# Side-chain changes in a minibinder against an Emticicia DUF4890 protein

The target is a DUF4890 domain-containing protein from Emticicia, or possibly one domain of it: MKKILLVCTLVGGLISGAFAQNDKATRGERTERTPEQRAELRTKRMQESLALSNDQYQKILAINLDQEKKREEARKEQKEKMAANREQLKANRAAIIKSYESVLTPEQMNKLHEDTKKRREEMRDKMRGRKK

The starting minibinder has 74 residues: SMTLRRFVADKLNEFGDEPYVDADDMSDDEAMDRAIDLFFDLNESDYPEEKDAAEDLLFLIVANGYEELAEVYL

The site is rich in arginine. It spans the target's loop around R27–R33 and helical stretches at L41–R45, A74–R93 and R119–R130, where M82, L89, M123 and M127 offer nonpolar surface among the charges. All structures and outcomes here are computed, with nothing measured in a laboratory.

Each design is built from, and compared with, the best one so far, called the parent. Mutations always refer to the binder and carry forward only where stated.

## 1. I36W and E44Q

I36 rests against target M127, and E44 forms a salt bridge with target R124. The variant should bind less tightly than the parent. Its placement is too uncertain to assign contacts, though crowding by tryptophan or loss of the charge could be responsible.

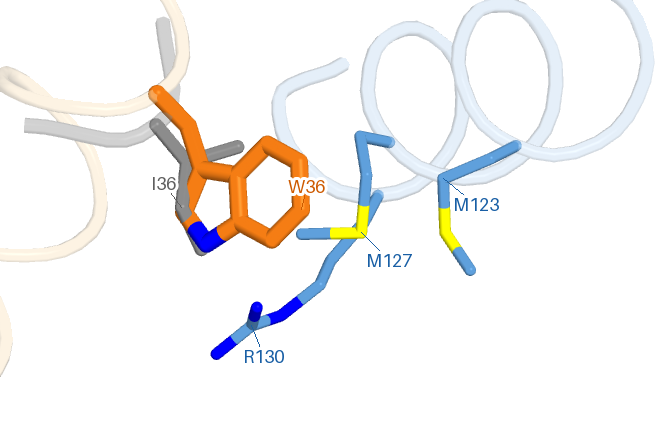
I36W beside target M123, M127 and R130, with the old side chain gray, the new one orange and target residues blue. Dashes in these pictures mark polar contacts in a single prediction; the text follows the consensus of the predictions, so the two can differ.

## 2. D37L and Y47R

D37 grazes target R128 and K131, while loop residue Y47 lies against target R27. The pair is likely a wash. L37 has no steady partner, and R47 puts a positive charge near R27. A new bridge from E44 to target R128 may offset that repulsion.

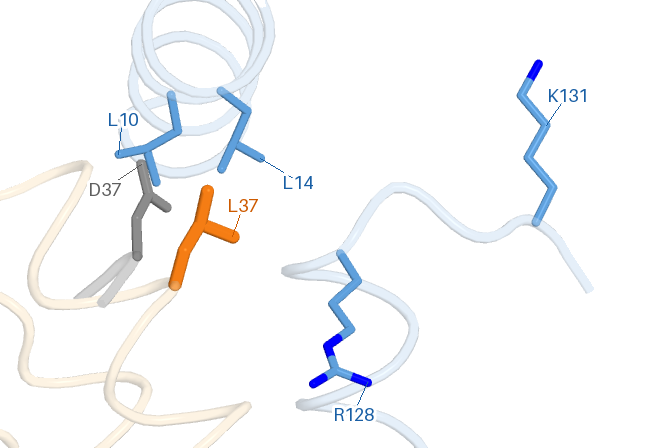
D37L with target L10, L14, R128 and K131.

## 3. R6E and F59L

R6, in helix 1, faces the like charge of target R71, and F59, in helix 3, contacts target N85 and L89. The predicted effect is strongly favorable, and this design becomes the parent. E6 now bridges to R71, L59 keeps N85, and in the shifted pose E55 and D56 settle against target L89 and R86, respectively. Turning repulsion into attraction plausibly helps, as may the smaller leucine, but their contributions cannot be separated.

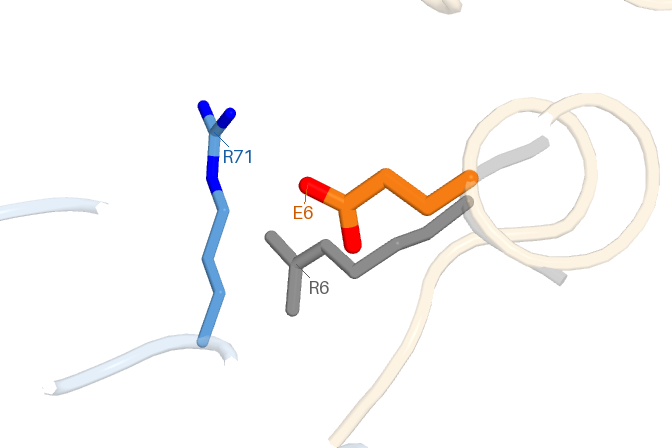
R6E beside target R71.

## 4. Y66T and L69V

Y66 and L69 both contact target M127, and L69 also meets target M123. On evaluation, this binder is predicted to bind more weakly than the parent. V69 keeps both methionines, but T66 scarcely reaches M127. Shorter side chains probably cover this nonpolar patch less well.

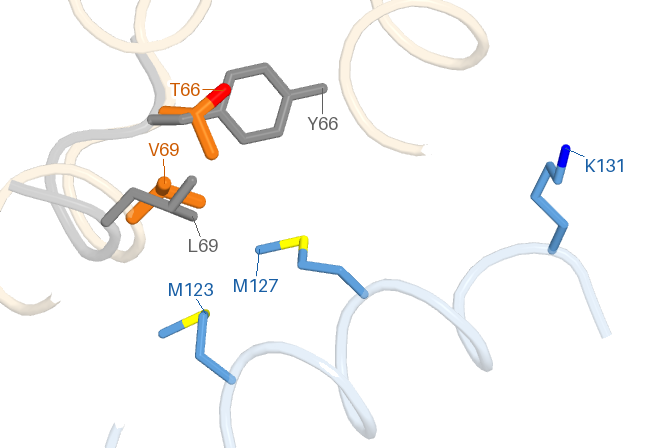
L69V and Y66T with target M123, M127 and K131.

## 5. F40D and Y66I

F40, in helix 2, lies across target R124, M127 and R128, and Y66 shares M127. Against the parent, modelled binding is much weaker. D40 bridges to both arginines but leaves M127, which I66 still touches. L69 also loses M127, and D41 loses its bridge to R128. The new charge pairs apparently cannot make up for removing two aromatic rings.

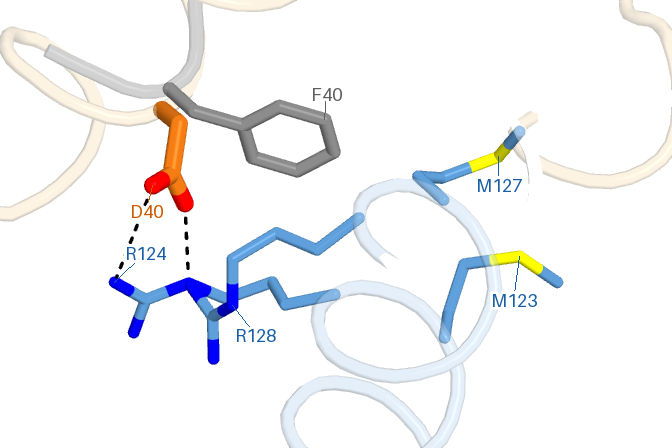
F40D among target M123, R124, M127 and R128.

## 6. E50A and E55A

In helix 3, E50 pairs with target R27, while E55 bridges to target R93 and lies along R86 and L89. The variant should bind about as well as the parent. A50 has no steady contact and A55 keeps only R86. Both bridges seem dispensable, perhaps because pairing charges barely repays the cost of stripping away their water.

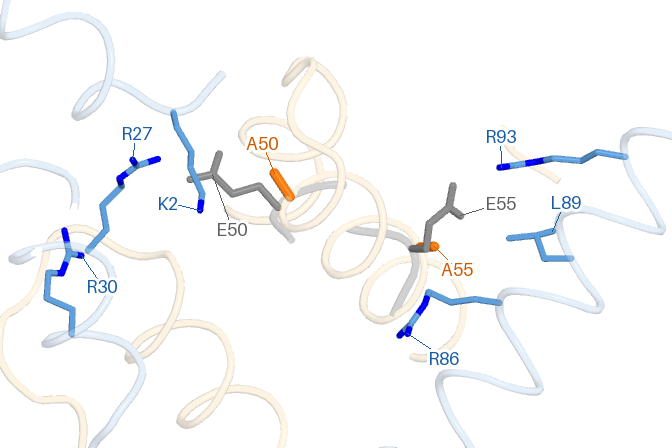
E55A and E50A with target K2, R27, R30, R86, L89 and R93.

## 7. D17N and Y66D

D17 has no steady partner, whereas Y66 leans on target M127. The pair is likely a setback. N17 stays unengaged, D66 only brushes M127, and L69 loses target M123. A short, charged side chain is probably a poor neighbor for methionine.

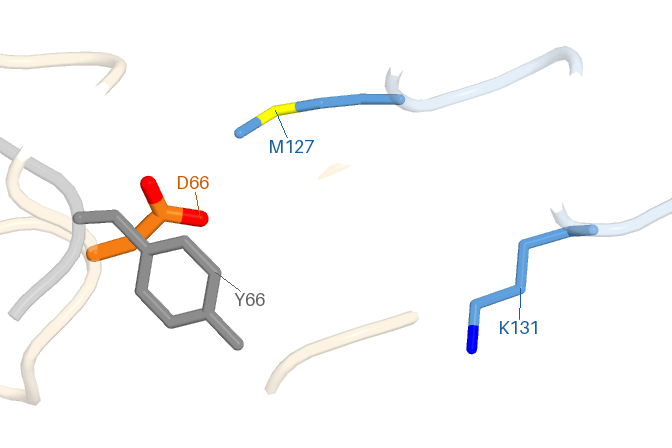
Y66D near target M127 and K131.

## 8. S1Y and Y73V

S1 grazes target A74. Y73, in helix 4, lies against target R120, hydrogen-bonds to its backbone and makes a backbone hydrogen bond with target R93. The predicted effect is strongly unfavorable. Y1 remains peripheral, while V73 loses both bonds and hardly reaches either arginine. This points to position 73, although the mutations are not tested separately.

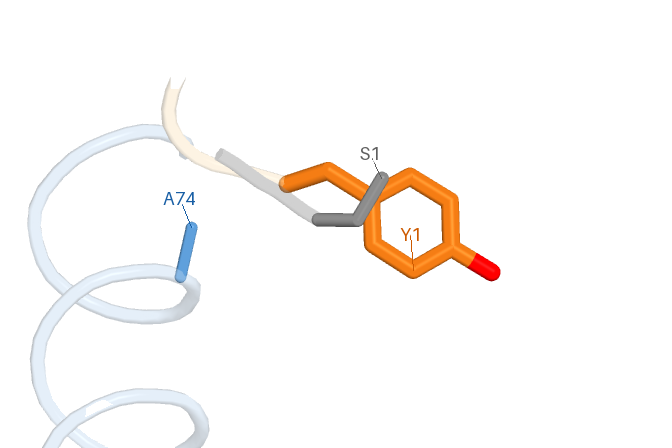
S1Y beside target A74.

## 9. D17N and L69F

D17 makes no lasting contact, and L69 sits against target M123 and M127. This binder is computed to bind about as strongly as the parent. N17 remains free and F69 keeps both methionines, suggesting that the patch accommodates a larger nonpolar group without rewarding it.

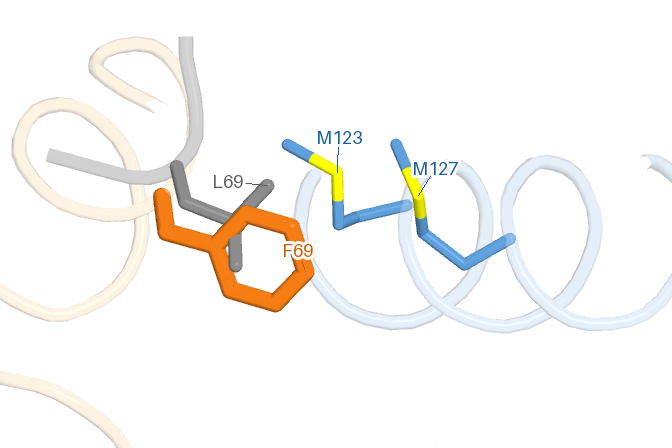
L69F with target M123 and M127.

## 10. D52S and D56W

Both helix 3 aspartates touch and form salt bridges with target R86, and D56 also meets target M82. Relative to the parent, expected binding is weaker. S52 barely reaches R86, W56 retains only M82, and L59 loses target N85. R86 appears to need at least one of these acidic partners.

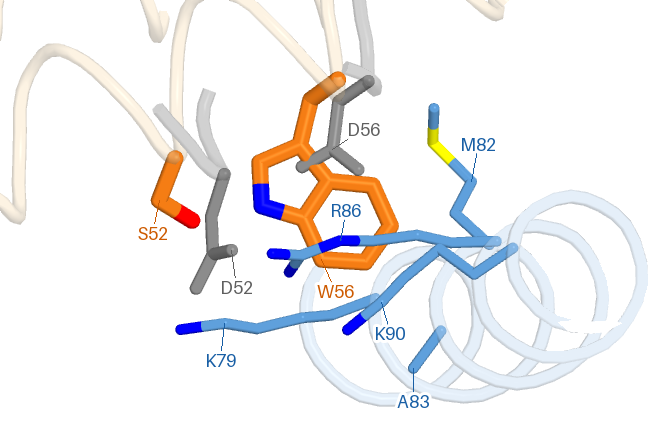
D56W and D52S with target K79, M82, A83, R86 and K90.

## 11. E50W and E68L

E50 pairs with target R27, while E68, in helix 4, contacts target M123 and bridges to K126. The variant should bind far less tightly than the parent. W50 lies against target R30 and L68 keeps M123, but both bridges disappear. Lost charge pairing and the accommodation of a bulky ring may both contribute.

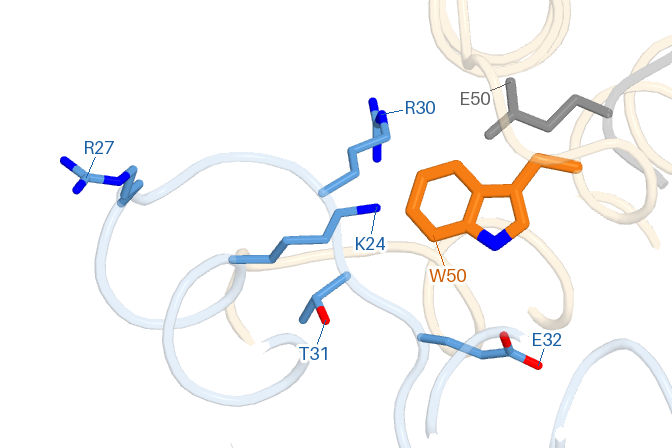
E50W with target K24, R27, R30, T31 and E32.

## 12. E18T and S45W

Of these loop residues, E18 has no steady partner and S45 skims target R27. The pair likely makes little difference. T18 and W45 are similarly detached, so although the pose shifts, both positions seem peripheral.

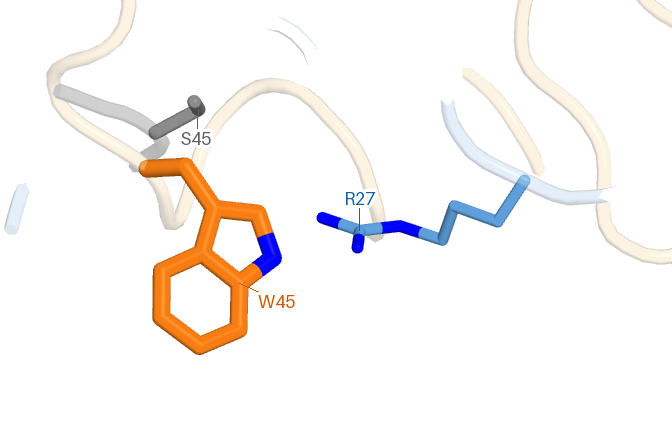
S45W near target R27.

## 13. D33P and E68L

D33, in helix 2, has no stable contact, while E68 engages target M123 and K126. The predicted effect is unfavorable. P33 gains no partner, and L68 again keeps M123 without the K126 bridge. A second loss involving E68L suggests that the bridge matters, though proline could also disturb its helix.

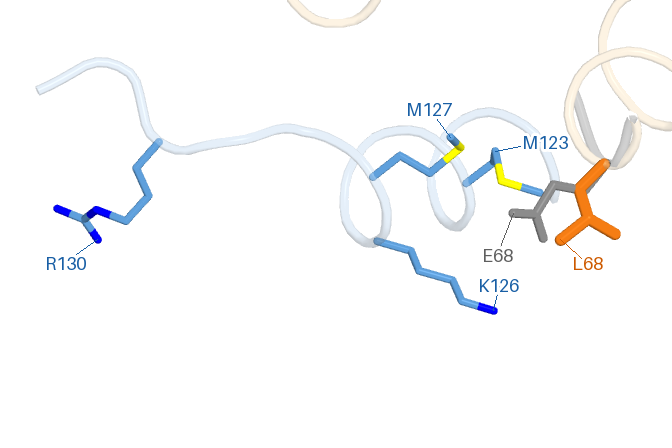
E68L with target M123, K126, M127 and R130.

## 14. E50A and E55L

E50 bridges to target R27, and E55 meets target R86, L89 and R93. Once evaluated, this binder matches the parent in predicted strength. Both salt bridges go, while L55 lies along target R86, L89 and K90. Nonpolar bulk here seems tolerated but offers no evident advantage over alanine.

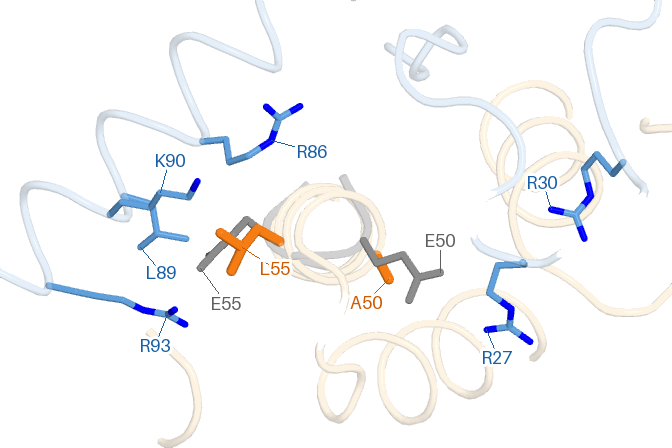
E55L and E50A with target R27, R30, R86, L89, K90 and R93.

## 15. L4F and Y66M

L4 has no steady target contact, and Y66 rests on target M127. Against the parent, modelled binding is equivalent. F4 stays unengaged, M66 preserves the contact, and E68 also reaches M127. Unlike threonine or aspartate, methionine is long and nonpolar, which may let it stand in for tyrosine.

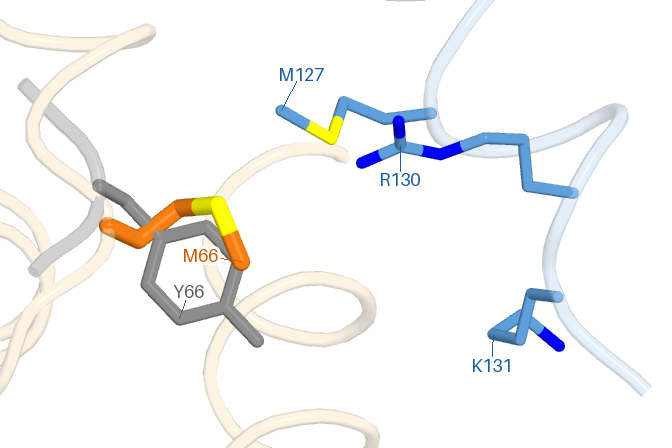
Y66M with target M127, R130 and K131.

## 16. R34K and E50A

R34 lacks a regular partner, while E50 pairs with target R27. The variant should hold the target about as well as the parent does. Neither K34 nor A50 makes a steady contact, further suggesting that the R27 bridge contributes little.

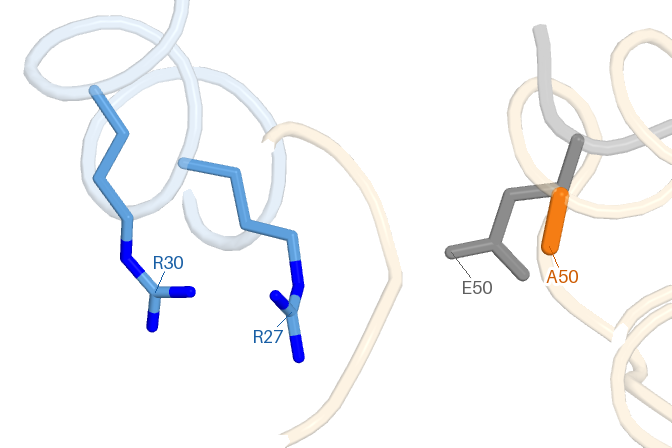
E50A near target R27 and R30.

## 17. F7I and E55Q

F7, in helix 1, contacts target M82, and E55 touches target R86 and L89 while bridging to R93. The pair is likely a large improvement, and this design becomes the parent. I7 meets target Q78, K11 takes up M82, and Q55 keeps R86. N13 gains a hydrogen bond to target R33, and I36 reaches target R130. The neutral designs with alanine or leucine at 55 hint that repacking around position 7 matters, but neither mutation is isolated.

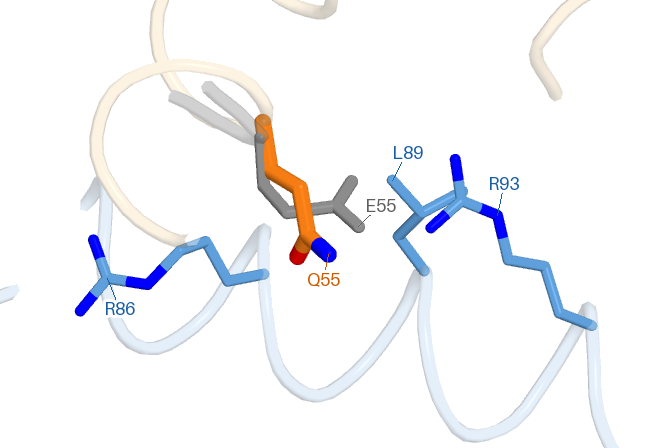
E55Q with target R86, L89 and R93.

## 18. E50Y and Y73T

In this parent, E50 bridges to target R27 and R30, and Y73 engages target R93, R120 and M123. The computed effect is strongly unfavorable. Y50 hydrogen-bonds to the backbone of target N22, while T73 keeps only the backbone bond with R93. As with valine, a short residue at 73 probably cannot hold R120, though bulk at 50 may also cost something.

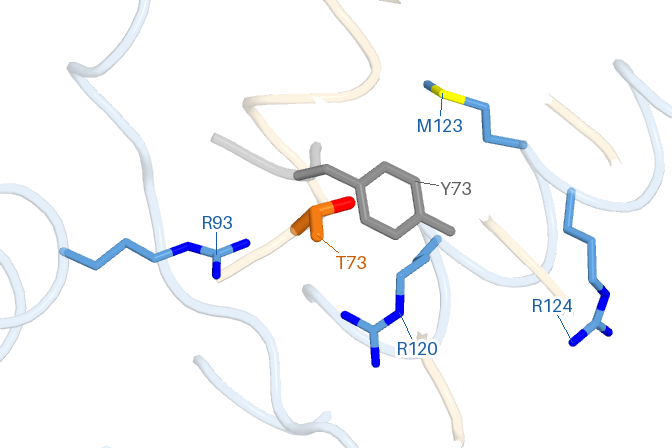
Y73T with target R93, R120, M123 and R124.

## 19. F15D and D25E

F15, in helix 1, lies against target R30, and loop residue D25 pairs with target R45. This binder is predicted to bind much more weakly than the parent. E25 preserves its bridge, but D15 pairs with target K24 instead of meeting R30. As the pose shifts, N13 and P19 lose their hydrogen bonds to target R33, and K11 leaves target M82. The phenyl ring may help seat the target's loop, although an effect of the longer E25 cannot be excluded.

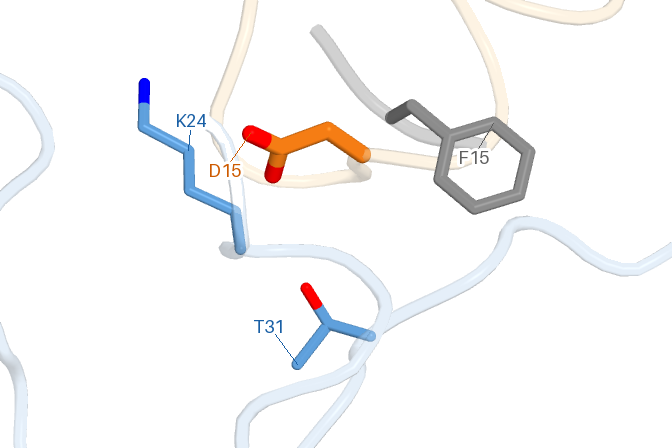
F15D with target K24 and T31, the old binder laid onto the new pose.

## What the target wants from a binder

The best design overall is design 17, which carries R6E, F7I, E55Q and F59L and is predicted to bind far better than the start: SMTLREIVADKLNEFGDEPYVDADDMSDDEAMDRAIDLFFDLNESDYPEEKDAAQDLLLLIVANGYEELAEVYL

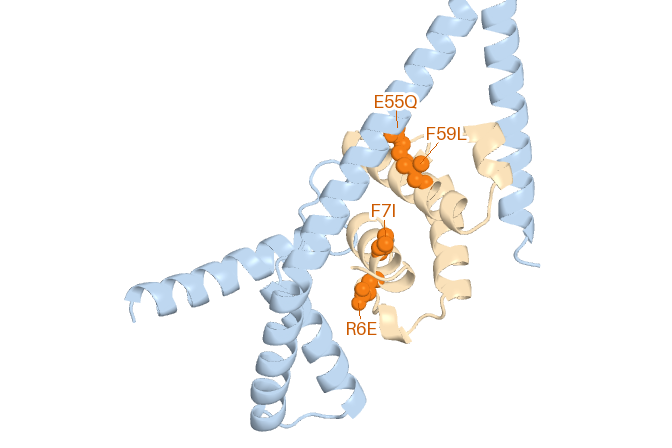
The final complex, with the target pale blue, the binder pale orange and side chains that differ from the start as orange spheres.

The predictions favor large nonpolar side chains against the target's R120–M127 stretch: phenylalanine at binder position 40, tyrosine or methionine at 66, leucine or phenylalanine at 69, and tyrosine at 73, which adds hydrogen bonding. They also favor keeping F15 against target R30. At 7 and 59, the preferred designs carry aliphatic residues in place of phenylalanine.

Acidic residues appear most useful at 6, near target R71, at 52 and 56, around target R86, and at 68, opposite target K126. Position 50 tolerates alanine, and 55 accepts alanine, leucine or glutamine. Because all mutations come in pairs, these assignments remain inferences.

The predictions disfavor short or acidic replacements at 15, 40, 66 and 73, and possibly bulky rings at 36, 50 and 56 or proline at 33. Even on this very basic target, designs that trade aromatic packing for new salt bridges are expected to bind more weakly.